Interviewer: How does a small helical protein grip a surface that mixes greasy side chains, charges and exposed backbone? That is the problem at this site on Immunity protein 50 from Gilliamella apicola.

The target is: MYWNELDGSFLLNKVFSNPVKINEIDIFDIRIDREGATVIITFDLIDELPDNPLPKWIKGYNRCRCGINCGCVSAIKIEGISTNMPAKIKIDKNDHYNEVSINGSTIYLYLKCTHIQFMGPSVYISN

The starting minibinder is: MLTKEEIEEFESSMEELLEFFIEQVKKGNGEKQAKHVKKMIENLFEQFEDVEEMYEAEEEEEE

Backbone model:
């Protein structure tokens, strides 16, 4: 599955010349908002950078920040929160719900929701 | 300028959000979901604006 298949991938489709496979991420933030039963996960793509940047983006970027906004979350499990959370992410869609599975050396996250919207990408420099 | 395909992609995303919102209203969750749906709509418009800026920059290069 590709990030480009999610709702909200309009900008992603323009700043990457090729489809971006859903695979490895580095999690930065997990936000649970009981209002609307939403979970927002913010992460960097591992080994993927935009090759067709927006004019306003900083030159020389080496990080790509994205997110997913998960709506109507009915289940969530989280273990292994740490200051470094590289992981593999998998999104399974069926007719009634979506399952998000994140498995890293320390982090485990599972959630079940009815809608997922892709957020970003944006870019920055990290040294 | 946005292409016909890009406009259709935007319209499809908006239709999907509307269907999601209508389903929540039918379940009695409309008030709770309004803020969430607004945020998703704002994200789509922000992406559209960014792509328009990209096209504007391309036009300037041709001159």
């Amino acid at each position: 599955m590709y990030w480009n298949e999610l709702d909200g991938s309009f900008l992603l489709n323009k700043v990457f010349s090729n489809p971006v496979k859903i695979n490895e991420i580095d999690i930065f933030d997990i936000r649970i908002d009981r209002e609307g039963a939403t979970v927002i996960i913010t992460f960097d793509l591992i080994d993927e950078l935009p090759d067709n940047p927006l004019p306003k983006w900083i030159k020389g970027y080496n990080r790509c920040r994205c997110g997913i906004n998960c709506g109507c979350v009915s289940a969530i499990k989280i273990e292994g929160i740490s200051t470094n959370m590289p992981a593999k992410i998998k999104i399974d869609k069926n007719d009634h719900y979506n399952e998000v599975s994140i498995n890293g050396s320390t982090i485990y996250l599972y959630l079940k929701c009815t809608h997922i919207q892709f957020m970003g990408p944006s870019v920055y420099i990290s040294n | 300028m946005l292409t016909k395909e890009e406009i259709e992609e935007f319209e499809s995303s908006m239709e999907e959000l509307l269907e999601f919102f209508i389903e929540q209203v039918k379940k009695g969750n409309g008030e709770k979901q309004a803020k969430h749906v607004k945020k998703m709509i704002e994200n789509l418009f922000e992406q559209f604006e960014d792509v328009e800026e990209m096209y504007e920059a391309e036009e300037e290069e041709e001159e």

Designer: It must cover the nonpolar patches while finding partners for the polar groups it buries. All structures and binding effects here are computed predictions, not measurements.

Interviewer: What does L44Y+A57E do, in the binder's second helix?

Designer: It is predicted to destabilize the complex. Binder Leu44 only grazes the target, whereas tyrosine reaches target Phe10, and binder Gln47 loses its contact with that ring. Position 57 rests on target Pro55 either way. Crowding is plausible, but neither mutation is tested alone.

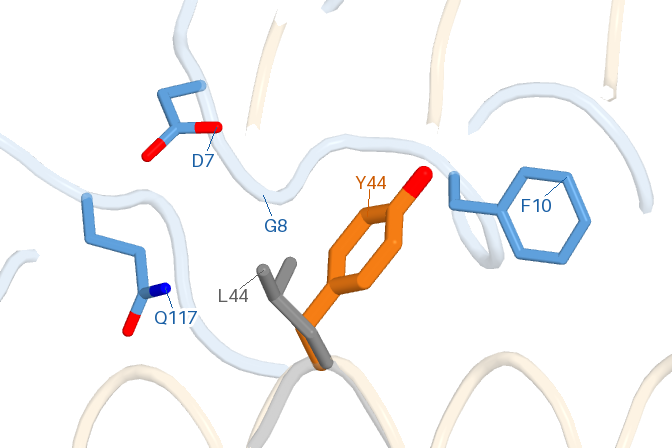
L44Y near target Asp7, Phe10 and Gln117, with the old side chain gray, the new one orange and target residues blue. Dashes in these pictures mark polar contacts in a single prediction; the text counts only contacts that most of the models share.

Interviewer: And E6D+M40L, one mutation in each helix?

Designer: This pair is predicted to stabilize the complex and becomes the running best. The shorter Asp6 keeps the contact with target Phe10 and the salt bridge to target Lys14. Leu40, like methionine, lies against target Asn69 and Gln117, though it leaves His115. Both new side chains are less flexible, so they may cost less to hold in place.

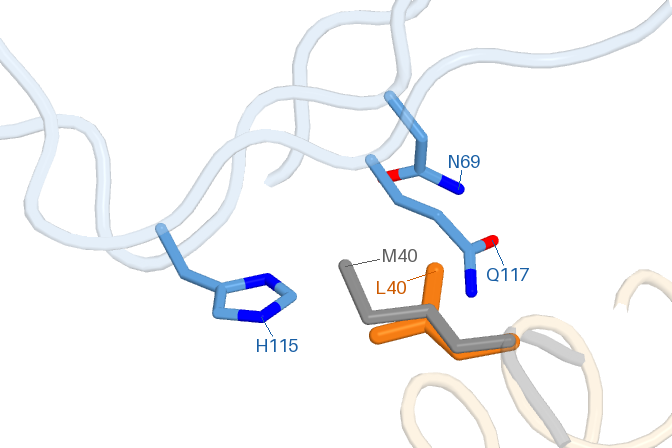
M40L beside target Asn69, His115 and Gln117.

Interviewer: What about Q47V+Y55Q, in the second helix?

Designer: A large destabilization is predicted. Binder Gln47 hydrogen-bonds to the backbone of target Gly8, Phe10 and Leu11, while valine offers only nonpolar contact. Gln55 also drops the tyrosine's hydrogen bond to target Lys14. Either loss could matter.

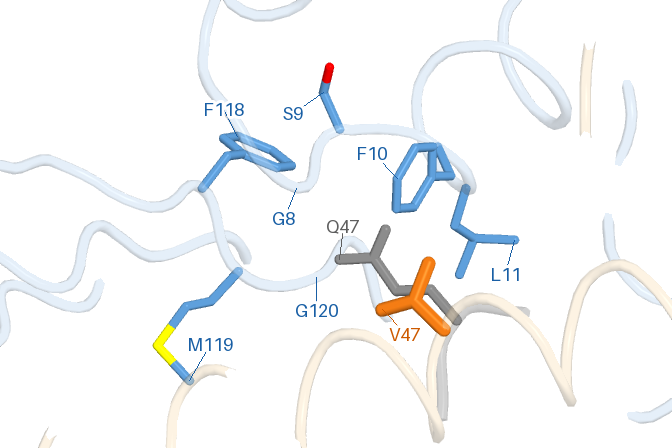
Q47V among target Gly8, Phe10, Leu11 and Gly120.

Interviewer: How does D6E+E53W fare?

Designer: It is predicted to destabilize the complex greatly. Restoring Glu6 preserves the contacts with target Phe10 and Lys14, and Trp53 settles on target Pro55, which the glutamate hardly reaches. Binder Glu9 leaves target Phe10 and a backbone hydrogen bond to target Gly36 goes, but the contacts don't readily explain so large an effect.

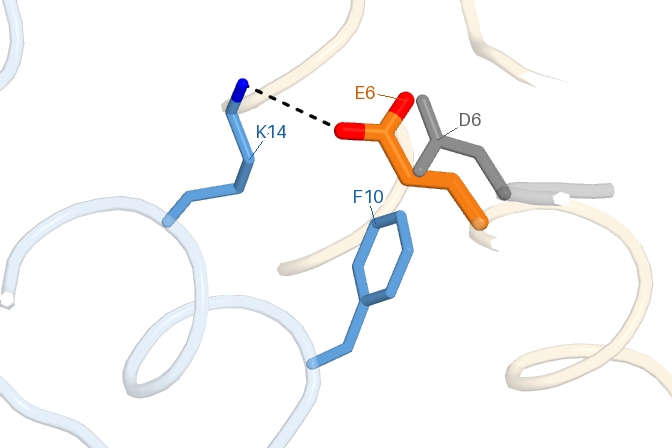
D6E next to target Phe10 and Lys14.

Interviewer: L40F puts an aromatic ring in the second helix. What follows?

Designer: The prediction is a less stable complex. Phenylalanine keeps target Gln117 but trades leucine's contact with Asn69 for Asp7 and His115. Hydrogen bonds to target Asn13 and Gly36 disappear as others form, suggesting that the larger ring shifts how the binder sits.

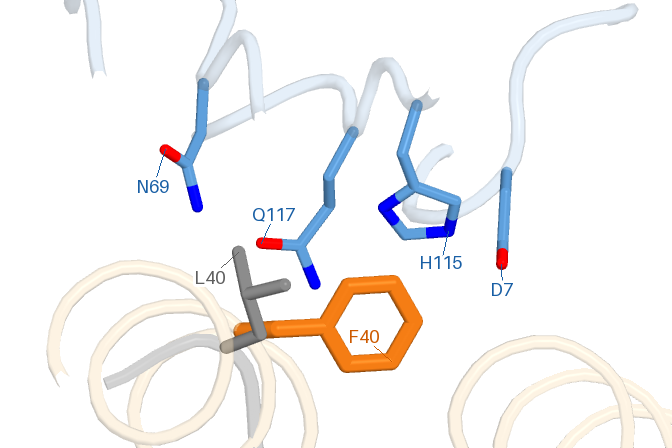
L40F with target Asp7, Asn69, His115 and Gln117.

Interviewer: And D6Q, early in the first helix?

Designer: That is predicted to destabilize the complex. Glutamine still touches target Phe10 and Lys14, but a neutral amide cannot form aspartate's salt bridge. Binder Tyr55 also loses its hydrogen bond to that lysine. The negative charge seems useful here.

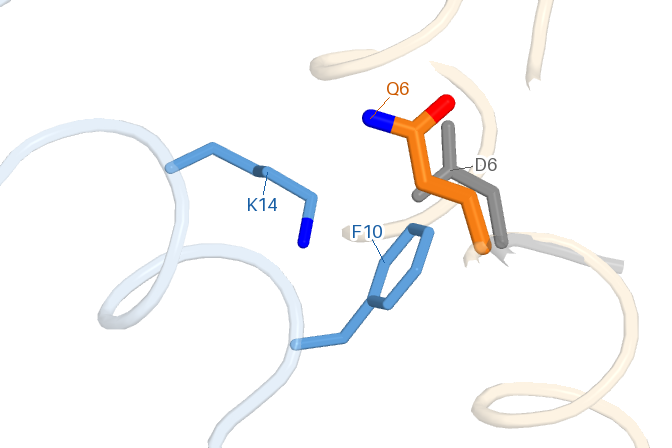
D6Q facing target Phe10 and Lys14.

Interviewer: What does E9Y do, one turn along?

Designer: Predicted stability is about the same, so Glu9 stays. Both side chains lie on target Phe10. Tyrosine exchanges the hydrogen bond to target Asn13 for bonds to target Ser9 and the Phe10 backbone, apparently an even trade.

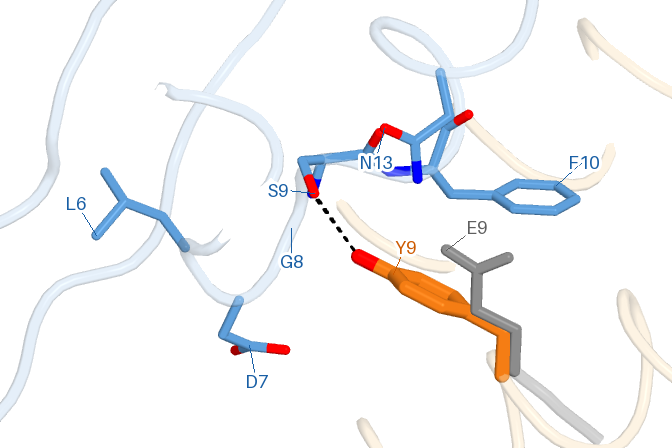
E9Y near target Ser9, Phe10 and Asn13.

Interviewer: How about N43E+M54L, in the second helix?

Designer: The design is predicted to stabilize the complex, and both mutations join the running best. Asn43 hydrogen-bonds to target Gln117 and the Phe118 backbone; the longer Glu43 instead lies on target Met119 and bonds to the Gly120 backbone. Binder position 54 touches target Leu54 before and after. A salt bridge to target Glu35 is lost, so the new fit may outweigh it, though the credit can't be divided.

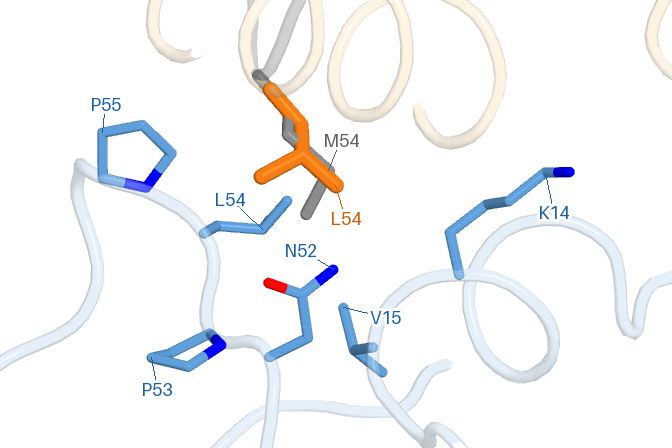
M54L beside target Lys14, Leu54 and Pro55.

Interviewer: What happens with E16K+L40I?

Designer: Together they are predicted to destabilize the complex. Lys16 turns a like-charge encounter with target Asp7 into a salt bridge. Ile40, however, loses leucine's packing against target Asn69 and Met119 and its backbone hydrogen bond to Gln117. Branching close to the backbone may fit poorly there, enough to cancel any benefit from the charge pair.

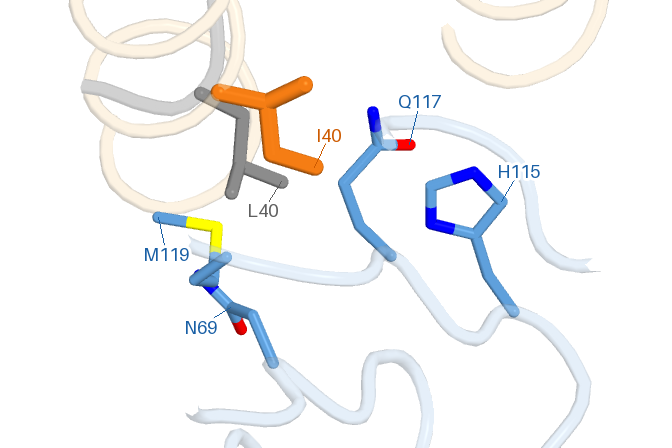
L40I among target Asn69, His115, Gln117 and Met119.

Interviewer: E58K reverses a charge near the binder's C-terminus. With what result?

Designer: A more stable complex is predicted, and Lys58 is carried into the running best. Glutamate scarcely meets target Asn52, whereas lysine donates a hydrogen bond to it. That long side chain plausibly secures the edge of the interface.

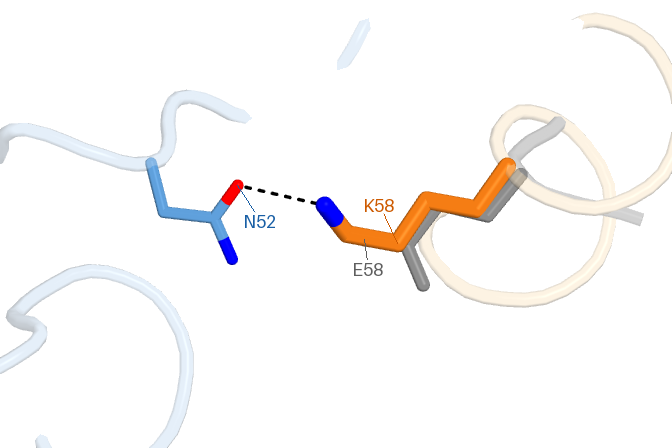
E58K next to target Asn52.

Interviewer: And D6V+Q47M?

Designer: They are predicted to destabilize the complex severely. Val6 touches target Lys14 without the salt bridge. Met47 packs broadly, but gives up glutamine's hydrogen bonds to the backbone of target Gly8, Phe10, Leu11 and Gly120. Added nonpolar contact apparently cannot replace these polar partners.

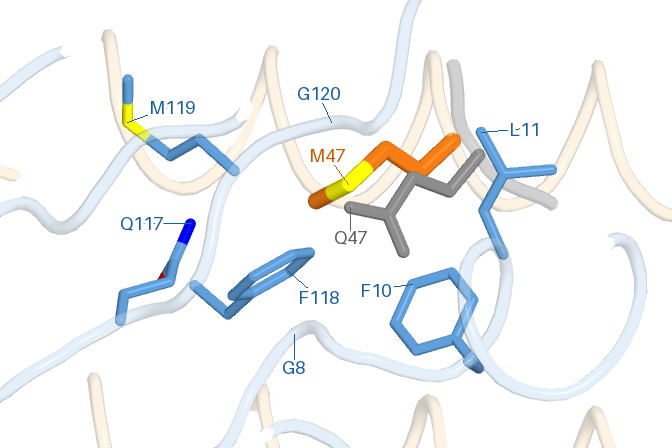
Q47M among target Gly8, Phe10, Leu11, Met119 and Gly120.

Interviewer: What about L17Y, in the first helix?

Designer: The complex is predicted to be far less stable. Leu17 only brushes target His115 and Gln117; tyrosine presses on both and hydrogen-bonds to the glutamine. Meanwhile binder Ser13 loses target Asp7 and Gly8, and binder His36 loses its bond to target Asp33. The ring may gain its contacts by displacing others.

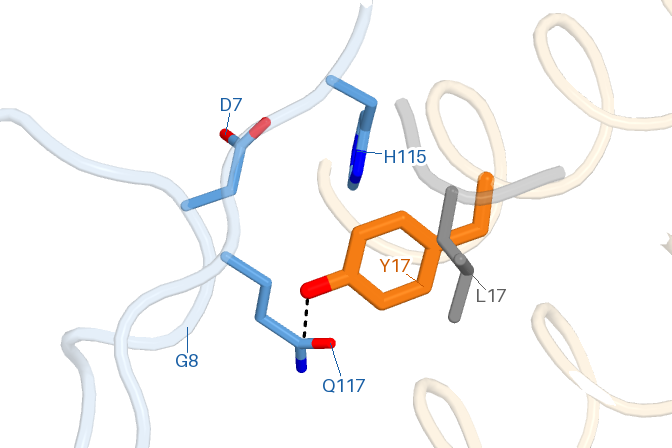
L17Y near target Asp7, Gly8, His115 and Gln117.

Interviewer: What comes of E16Q, next door?

Designer: It leaves predicted stability essentially unchanged, and Glu16 remains. Glutamine still rests against target Asp7 while removing the like-charge pairing, which suggests that this repulsion costs little.

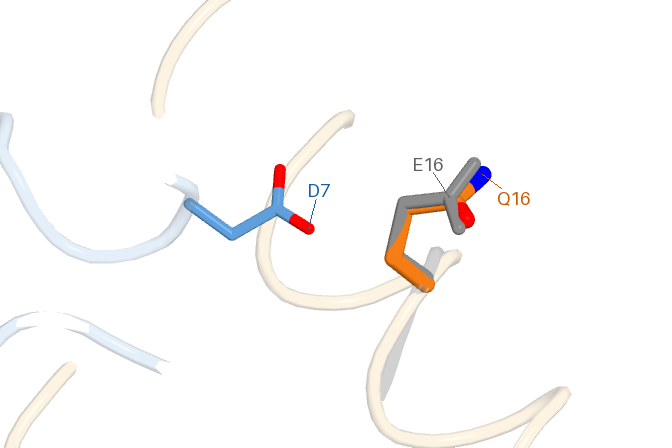
E16Q beside target Asp7.

Interviewer: How does L17A+L40T compare with the running best?

Designer: It is predicted to destabilize the complex strongly. Ala17 loses even leucine's light touch on the target. Thr40 holds target Gln117 but no longer covers Asn69. Shrinking both leucines probably leaves the interface underfilled, though their shares are unknown.

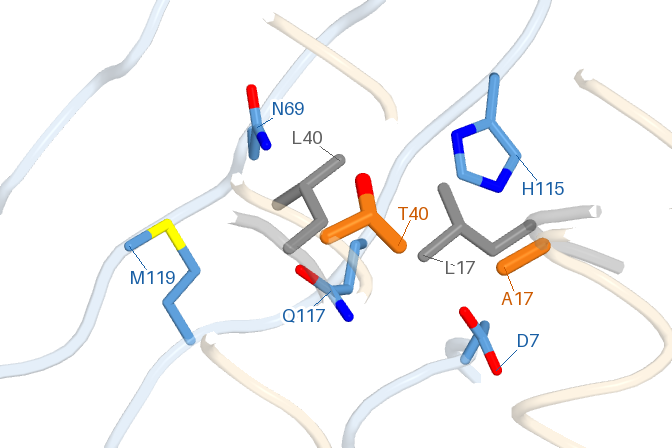
L17A+L40T with target Asp7, Asn69, His115 and Gln117.

Interviewer: And L44P+K58N, in the second helix?

Designer: A large destabilization is predicted, and no reliable bound arrangement emerges, so the new contacts are unknown. In the running best, Leu44 lies against target Gln117 and Lys58 bonds to target Asn52. Proline lacks the backbone hydrogen a helix needs and may distort this one.

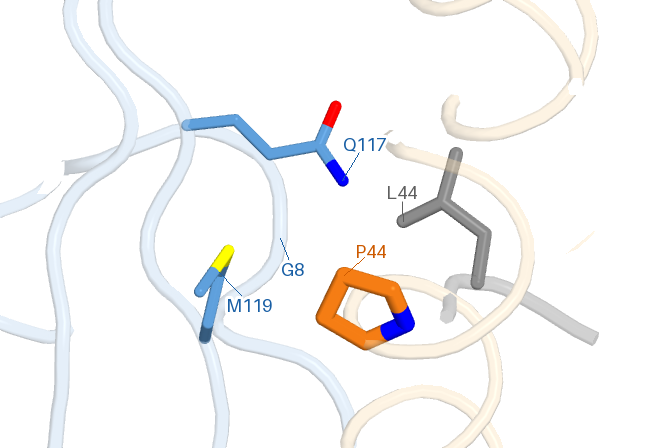
L44P laid onto the earlier design's pose, near target Gly8, Gln117 and Met119.

Interviewer: What does L40A do alone?

Designer: It is predicted to destabilize the complex greatly. Alanine retains the backbone hydrogen bond to target Gln117 but loses leucine's packing on that residue and on target Asn69. As a single mutation, it points to the side chain's bulk as important, while the phenylalanine result suggests an upper limit.

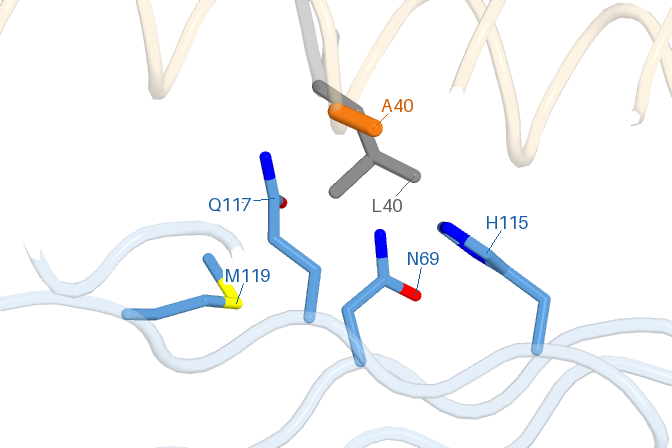
L40A facing target Asn69, His115, Gln117 and Met119.

Interviewer: How about F48V+D50E, further along that helix?

Designer: The prediction is a much less stable complex. Val48 still touches target Phe10, and Glu50 keeps target Leu54 and the Lys56 salt bridge while adding Leu11. These contacts don't explain the drop, although valine may cover target Phe10 less well than an aromatic ring does.

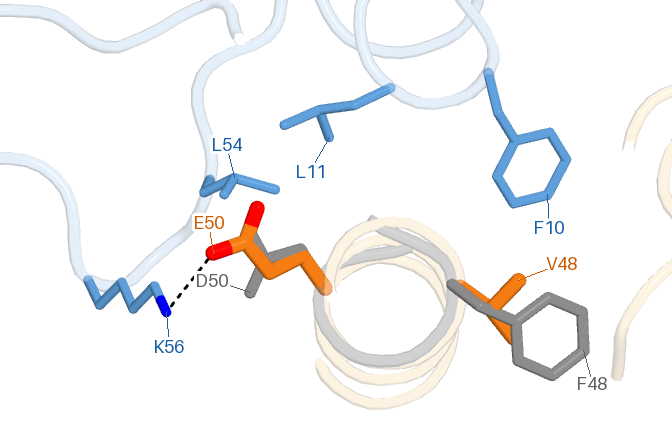
F48V+D50E beside target Phe10, Leu11, Leu54 and Lys56.

Interviewer: What happens with L17S+Q47A?

Designer: This design is predicted to destabilize the complex sharply. Ser17 replaces a marginal contact with hydrogen bonds to target Asp7, His115 and Gln117. Ala47, though, loses all of glutamine's bonds to the target backbone. That loss is a likely cause, since it recurs in every design replacing Gln47, but each also carries another mutation.

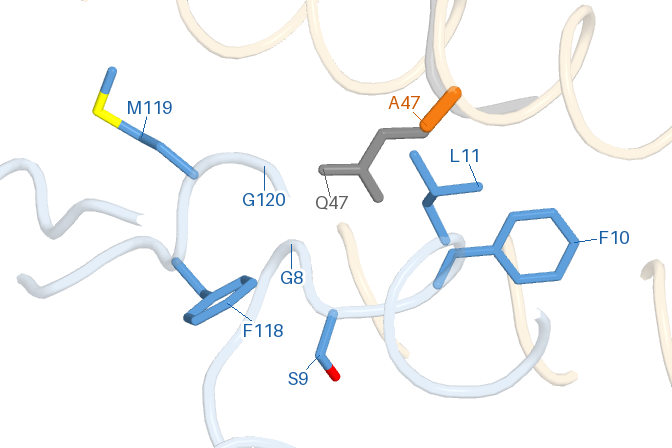
Q47A among target Gly8, Phe10, Leu11 and Gly120.

Interviewer: And H36N, early in the second helix?

Designer: No real change in stability is predicted, so His36 stays. Both residues lie against target Thr38. Histidine hydrogen-bonds to target Asp33 and the Glu35 backbone, while asparagine bonds to target Asn69, seemingly a comparable arrangement.

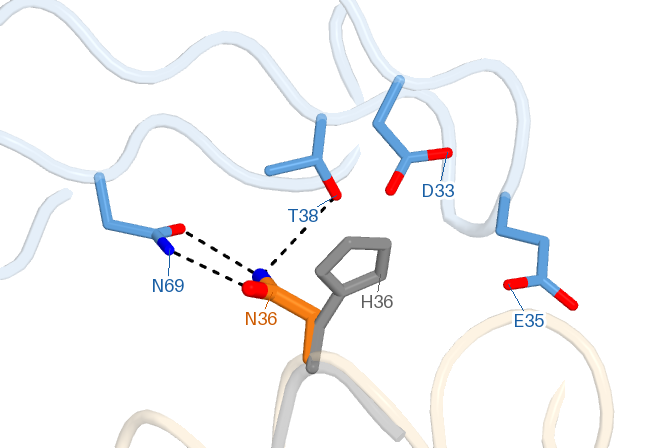
H36N near target Asp33, Glu35, Thr38 and Asn69.

Interviewer: Which design is best overall?

Designer: The one carrying E6D+M40L+N43E+M54L+E58K, which is predicted to form a far more stable complex than the start, with a confidently modelled interface.

Its sequence is: MLTKEDIEEFESSMEELLEFFIEQVKKGNGEKQAKHVKKLIEELFEQFEDVEELYEAKEEEEE

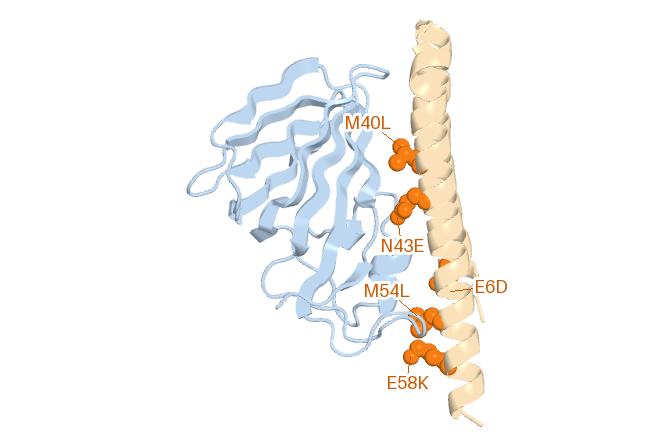
The whole final complex, with the target pale blue, the binder pale orange and side chains that differ from the start as orange spheres.

Interviewer: So what does this target want from a binder?

Designer: The predictions favor leucine at binder position 40, against target Asn69 and Gln117, and glutamine at 47, where its amide can both donate and accept hydrogen bonds with the target backbone. They favor an acid at 6 for target Lys14 and lysine at 58 for target Asn52. The best design also keeps Phe48 and Val51 on target Phe10 and Asp50 paired with target Lys56, while binder Glu43 and Leu54 are supported only as a pair. Positions 9, 16 and 36 each tolerate the polar alternative tried alone.

The predictions argue against a much larger or smaller residue at 40, tyrosine at 17, a neutral residue at 6 and, probably, proline within the second helix. Extra contacts seem to be of little use when they displace the hydrogen bonds and close fit already there.